# Designing a minibinder against a GreA/GreB-domain protein

The target was a protein from an unclassified member of the Parcubacteria group, carrying the C-terminal domain of the GreA/GreB transcription elongation factors. The site of interest lay where helices met several loops.

Target sequence, possibly one domain of the protein: MNKQKLLQYVIETLTQREKNAQQSLEAARQAAIEAPGAMQSHSDTTKWQMSRRAEAIERSLFETQRALNALKYLVDHPPTITKVSGHAIVEVENLDDGSMAKYFLLPAGGGDTYEVDGEKITVLNMGAPMARAFIGTIAGDEVEVKIQETTRRFSVVSVT

The starting 64-residue minibinder: MVELTDEERKHLNALMDMVMVVNGIDYEELTADKVVEYVKIMGFELTPEARAALEEMDEEKRRQ

Every structure and binding effect here was computed rather than measured, and could be mistaken.

On the target, the site included a helical stretch from Arg66 to Leu74, another helix bearing Arg132, and loops bearing Pro79, Gly86, Pro107, Met126 and Ile135. The binder met it with two helices and a loop. Each variant changed the current lead, initially the starting design, and was compared with it.

## Asp26→Glu and Phe44→His

With Asp26→Glu and Phe44→His, the binder was predicted to bind far more weakly, and no reliable pose emerged. Asp26 had made no lasting contact, whereas loop residue Phe44 had rested against the target's Tyr73, Leu74 and Pro79. Polar histidine may have suited that greasy patch poorly, though neither change was tested alone.

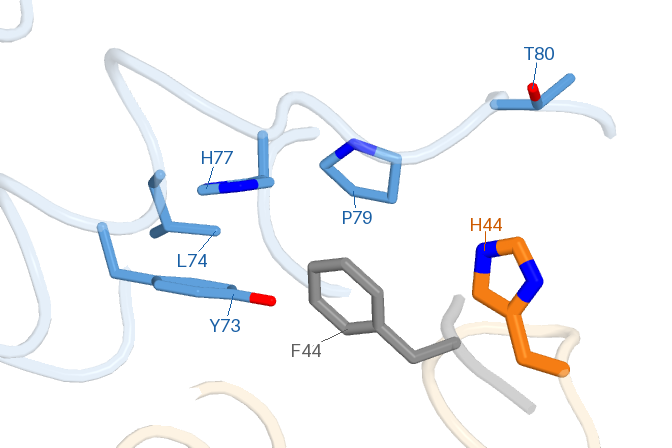
Phe44→His overlaid on the earlier pose near target Tyr73, Leu74 and Pro79, with the old side chain gray, the new one orange and target residues blue. Here and below, any dashes link polar atoms that lie close in one sampled model; the text counts only contacts that most of the models share.

## Met18→Tyr and Val21→Trp

Met18→Tyr with Val21→Trp was predicted to bind much more weakly and could not be placed with confidence. From the binder's first helix, Met18 had contacted the target's Ala70, Tyr73 and Leu74, and Val21 its Arg66, Ala67 and Ala108. Either rigid ring could have crowded these surfaces.

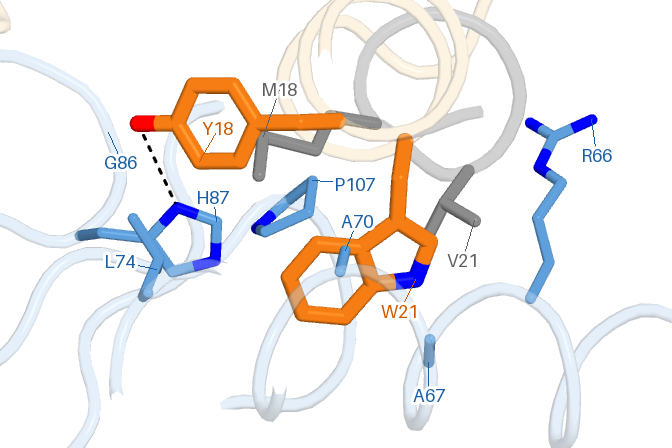
Val21→Trp and Met18→Tyr beside target Arg66, Ala67, Ala70 and Leu74.

## Tyr38→Glu

The Tyr38→Glu variant was predicted to bind more tightly. On the second helix, tyrosine's hydrogen bond to the target's Arg132 became a salt bridge, so complementary charge was a plausible reason. Binder Val21 also traded target Ala108 for Pro107, while binder Met42 lost Leu74 and Gly86. This variant became the current lead.

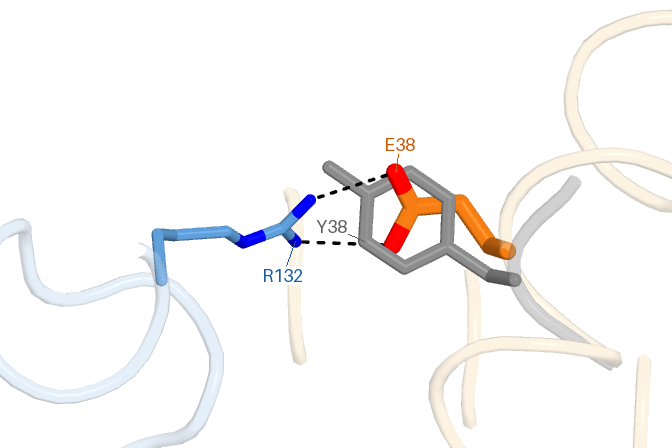
Tyr38→Glu next to target Arg132.

## Ile41→Leu

Ile41→Leu left predicted binding about the same. Both of these second-helix residues touched the target's Ile135 and made a backbone-to-backbone hydrogen bond with its Gly86. The isomers apparently did the same job, and Ile41 stayed.

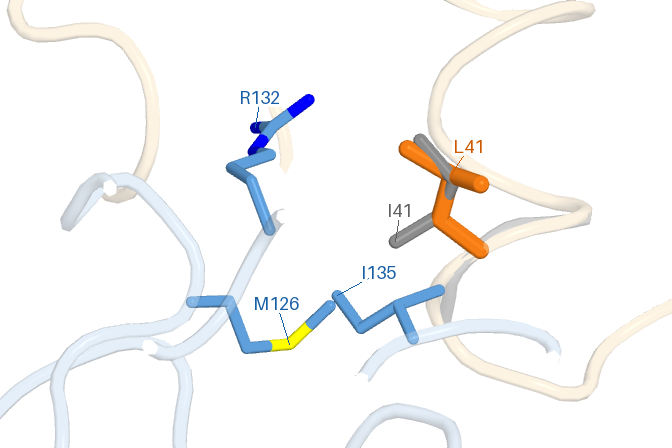
Ile41→Leu near target Met126, Arg132 and Ile135.

## His11→Ile and Ile41→Val

A variant combining His11→Ile and Ile41→Val was predicted to bind far more weakly, with no trustworthy pose. His11, on the first helix, had leaned on the target's Tyr73 and hydrogen-bonded to it. Isoleucine removed that polar group, and valine offered less reach toward target Ile135, but their effects could not be separated.

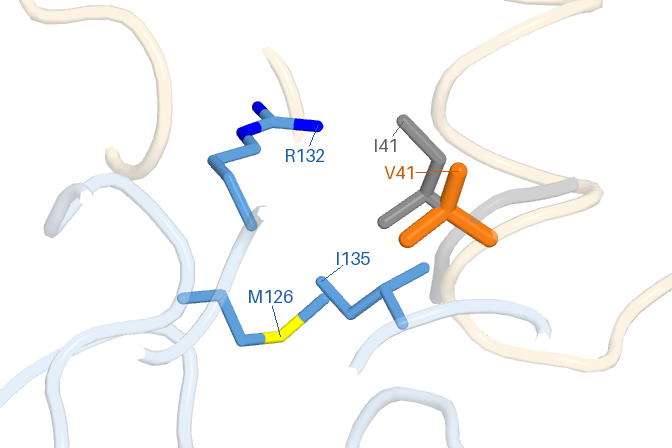
Ile41→Val with target Met126, Arg132 and Ile135.

## Val22→Gln

On its own, Val22→Gln was predicted to bind much more weakly. Valine, on the first helix, had lain against the target's Pro107 and Met126. Glutamine kept only Met126, and the binder's neighboring Val21 lost Pro107 too. An amide gives up favorable contact with water when buried, and this nonpolar surface probably offered little in return.

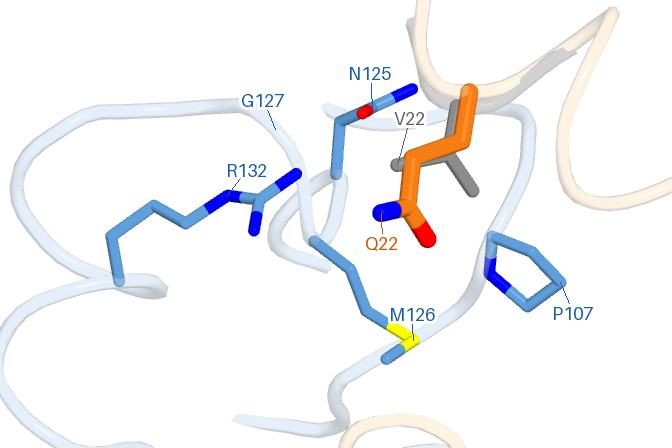
Val22→Gln near target Pro107 and Met126.

## His11→Lys and Asp17→Asn

Together, His11→Lys and Asp17→Asn gave a binder predicted to bind more tightly. Lys11 still lay on the target's Tyr73, without the hydrogen bond. Asn17, on the first helix, kept aspartate's contact with target Arg66 and added hydrogen bonds to Arg66 and Asn69, while binder Val21 lost Pro107. An amide can both donate and accept hydrogen bonds, which may have helped, although neither change could claim the credit. The current lead now carried both, along with Glu38.

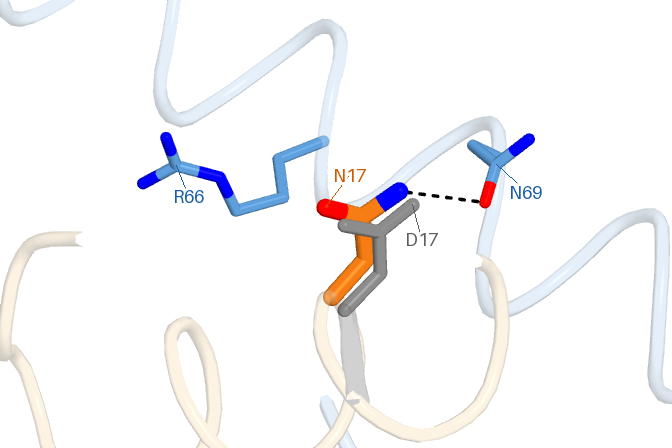
Asp17→Asn facing target Arg66 and Asn69.

## Lys11→Ser and Met20→Leu

For Lys11→Ser with Met20→Leu, predicted binding was essentially unchanged. Serine only grazed the target's Tyr73, but binder Leu15 now touched that ring, perhaps compensating. Leu20, on the first helix, contacted target Arg66 as methionine had. Elsewhere, binder Asn17 lost Asn69 and bonded to Arg66's backbone. Neither change was kept.

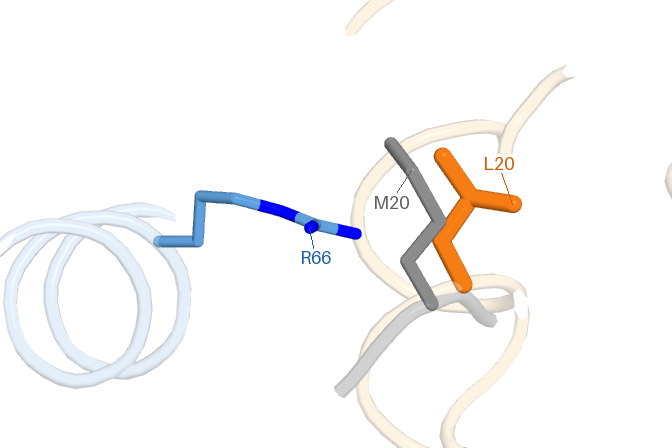
Met20→Leu beside target Arg66.

## Val21→Met and Phe44→Leu

The variant with Val21→Met and Phe44→Leu was predicted to bind far more weakly. Met21 added the target's Pro107 to valine's contacts, but Leu44 held only Pro79, giving up Tyr73 and Leu74. Binder Met18 lost Leu74 as well, and Asn17 lost Asn69. Leucine may have been too small to replace the ring, or methionine too long for its space.

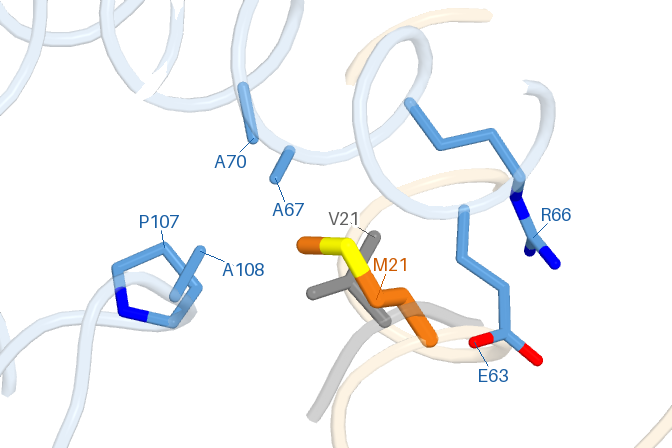
Val21→Met among target Arg66, Ala67 and Pro107.

## Glu38→Asp and Gly43→Asn

Glu38→Asp plus Gly43→Asn was predicted to bind about as tightly as the current lead. The shorter acid lost the salt bridge to the target's Arg132. In the binder's loop, glycine had only brushed target Pro79 and Ser85, whereas asparagine settled on Pro79 and hydrogen-bonded to the backbone of Thr80. Gain and loss may have cancelled, and the lead stood.

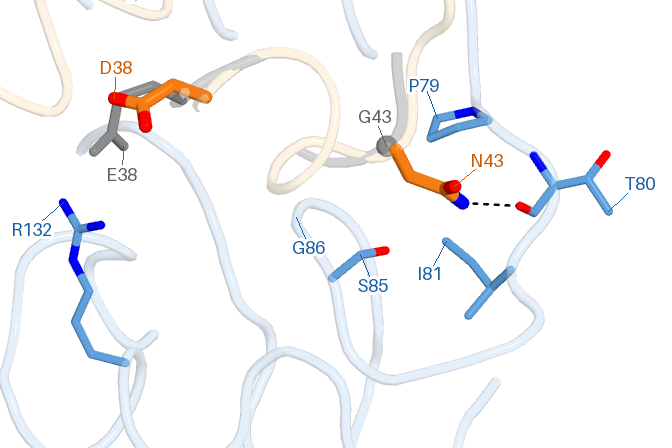
Gly43→Asn and Glu38→Asp with target Pro79, Thr80 and Arg132.

## Val21→Ile

With Val21→Ile alone, the design was predicted to bind more weakly. Both residues touched the target's Arg66 and Ala67, so the contacts did not explain the drop. One inference was that even an extra methylene group strained the fit.

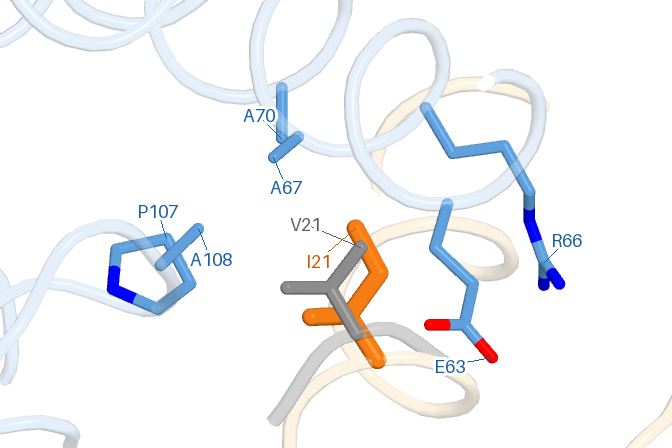
Val21→Ile near target Arg66, Ala67 and Ala70.

## Val21→Tyr and Met42→Asn

Pairing Val21→Tyr with Met42→Asn produced a variant predicted to bind much more weakly. The pose shifted. Tyr21 left the target's Arg66 and Ala67 for a region including Leu71, Leu74 and Pro107, and hydrogen-bonded to His87. Asn42, on the second helix, abandoned target Met126 for Pro79 and the Thr80 backbone. Meanwhile, binder Lys11, Asn17 and Met18 lost contacts along the target's helix. The new interactions apparently did not repay the disruption.

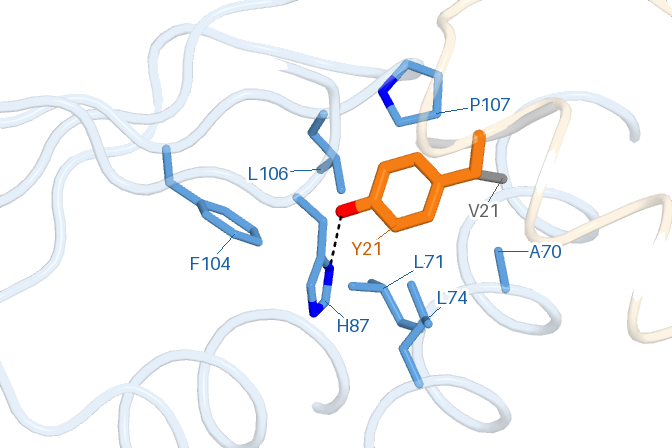
Val21→Tyr, with the old binder overlaid on the new pose, near target Leu71, Leu74, His87 and Pro107.

## Val22→Ile and Ile41→Met

The combination of Val22→Ile and Ile41→Met was predicted to bind more tightly. Ile22 kept the target's Pro107 and Met126, and binder Val21 regained Pro107. Met41 preserved the Gly86 backbone bond and the Ile135 contact while also reaching target Arg132. Binder Lys11 lost Tyr73, and Asn17 now held only Arg66's backbone. Fuller nonpolar packing could explain the gain, from either change or both, and both entered the current lead.

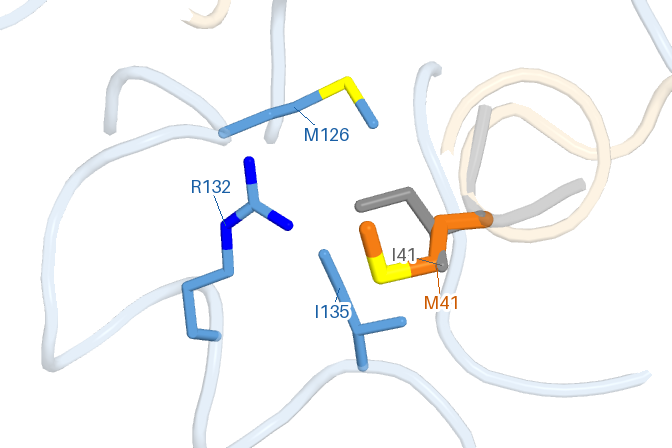
Ile41→Met alongside target Met126, Arg132 and Ile135.

## Ile25→Val and Glu38→Asp

Predicted binding hardly moved with Ile25→Val and Glu38→Asp. Ile25, in a loop, had only skimmed the target's Arg66, while Val25 hydrogen-bonded to it through the backbone. Aspartate again lost the salt bridge, and binder Lys34 came near the like-charged target Arg132. New contacts from binder Met41 to Met126 and Met42 to Leu74 may have offset this, or the bridge itself mattered only modestly. The lead was retained.

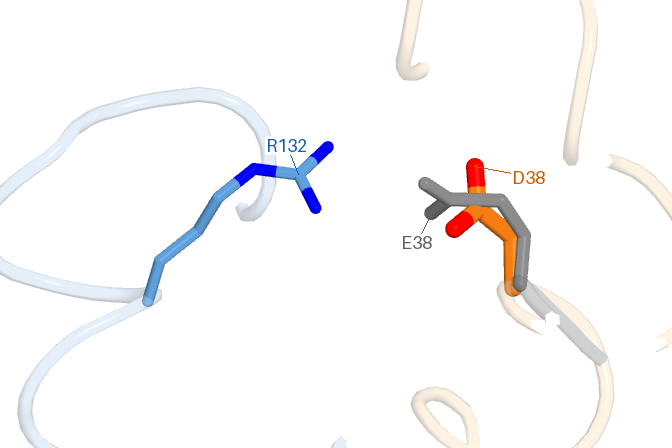
Glu38→Asp near target Arg132.

## Ile22→Leu and Met41→Asp

Given Ile22→Leu and Met41→Asp, the binder was predicted to bind far more weakly and found no convincing pose. Leucine altered the shape facing the target's Pro107 and Met126. Aspartate put a charge where methionine had covered target Ile135, which was plausibly costly even with Arg132 nearby, though that change was not isolated.

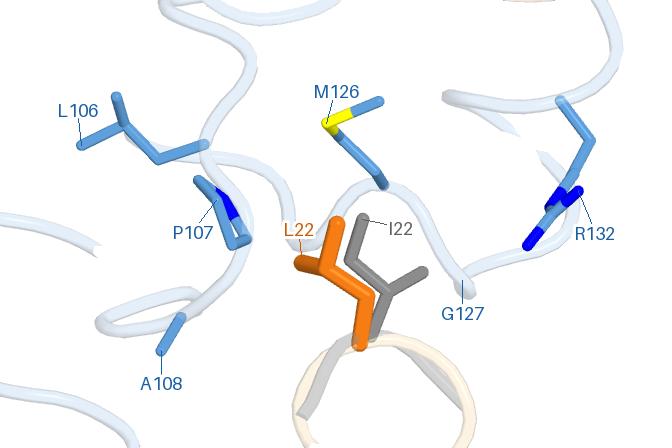
Ile22→Leu overlaid on the earlier pose near target Pro107 and Met126.

## Met20→Leu and Val21→Phe

Met20→Leu with Val21→Phe was predicted to bind much more weakly, and its placement was unreliable. Met20 had only brushed the target's Arg66, and leucine had been tolerated there earlier. Suspicion therefore fell on phenylalanine, a large ring where valine had fitted against target Arg66, Ala67 and Pro107.

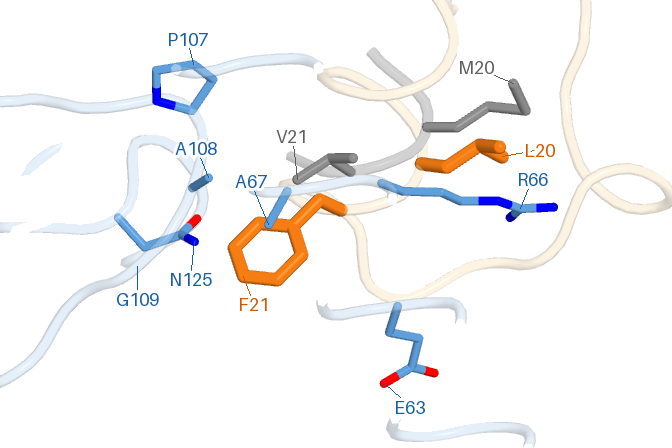
Val21→Phe and Met20→Leu near target Arg66, Ala67 and Pro107.

## Ile22→Leu and Ile25→Pro

A variant bearing Ile22→Leu and Ile25→Pro was predicted to bind more weakly. Leu22 still touched the target's Pro107 and Met126, but binder Met18 and Val21 both lost Pro107, with Val21 gaining Ala108. Pro25 lacked even isoleucine's faint contact with target Arg66. Leucine's different branching or proline's rigid backbone might have disturbed the packing.

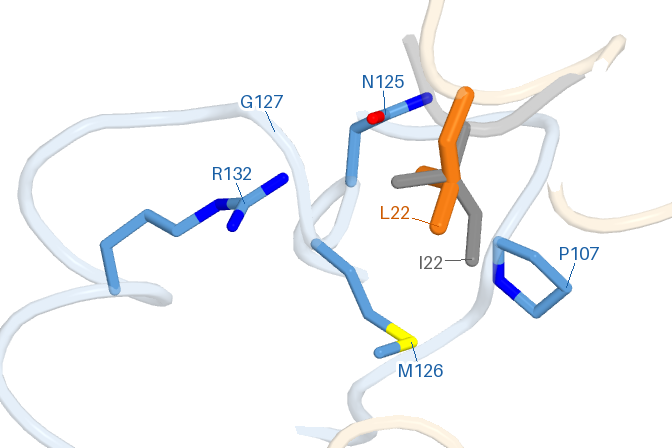
Ile22→Leu beside target Pro107 and Met126.

## Val21→Glu and Met42→Arg

With Val21→Glu and Met42→Arg, the design was predicted to bind far more weakly, and no dependable pose was found. Val21 had touched the target's Arg66, Ala67 and Pro107, and Met42 its Met126. Both changes put charges against largely nonpolar surfaces, where shedding water was probably expensive.

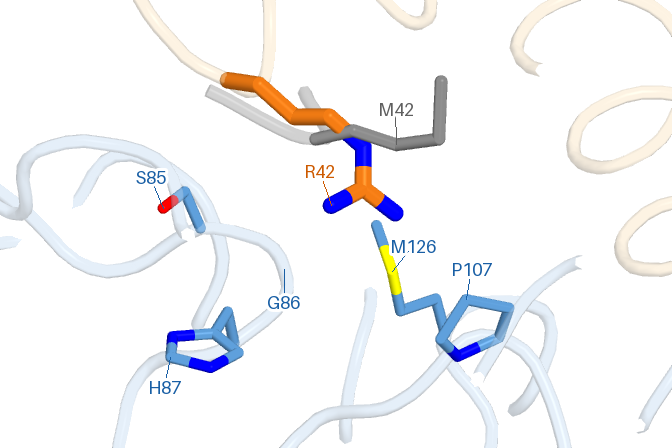
Met42→Arg overlaid on the earlier pose near target Gly86, Pro107 and Met126.

## Met42→Pro and Phe44→His

The Met42→Pro and Phe44→His variant was predicted to bind much more weakly, again without a credible pose. Proline removed the side chain that had reached the target's Met126 and could have distorted the second helix. Histidine once more replaced the nonpolar ring on target Tyr73, Leu74 and Pro79. Either could have been responsible.

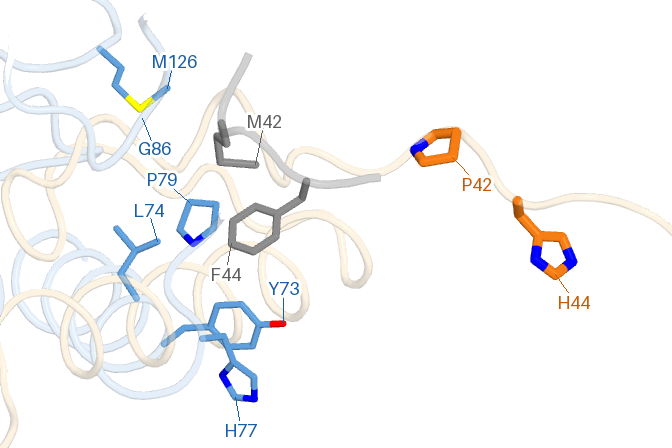
Phe44→His and Met42→Pro overlaid on the earlier pose near target Tyr73, Leu74, Pro79 and Met126.

## The final design

The best design overall carried His11→Lys, Asp17→Asn, Val22→Ile, Tyr38→Glu and Ile41→Met. It was predicted to bind far more tightly than the starting design, with a confidently modelled interface.

Its sequence: MVELTDEERKKLNALMNMVMVINGIDYEELTADKVVEEVKMMGFELTPEARAALEEMDEEKRRQ

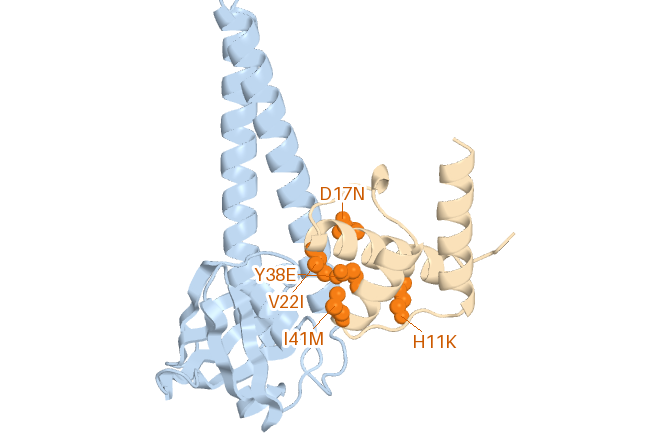
The whole final complex, with the target pale blue, the binder pale orange and side chains that differ from the start as orange spheres.

## What this target wanted from a binder

The predictions favored a closely fitted nonpolar core. Binder Ala14, Met18 and Phe44 together covered the target's Tyr73 and its surroundings, and Met42 lay on Met126. Every variant replacing Met18, Met42 or Phe44 was predicted to bind far more weakly, though each carried a second change. Position 21 appeared to need something as small as valine. Position 22 favored a beta-branched nonpolar residue against target Pro107 and Met126. Position 41 suited isoleucine, leucine or methionine over target Ile135, with its backbone bonded to Gly86.

Around that core, the predictions favored polar partners for the target's arginines. Glutamate at binder position 38 paired with Arg132, although aspartate was tolerated alongside other changes, and binder Asn23 also hydrogen-bonded to that arginine. Asparagine at 17, introduced together with Lys11, bonded to Arg66. Binder positions 20 and 43 seemed more forgiving.

The predictions argued against extra bulk at 21, glutamine at 22 and, less certainly, charged or polar side chains elsewhere in the core. They also gave no reason to pursue new contacts at the expense of the established fit.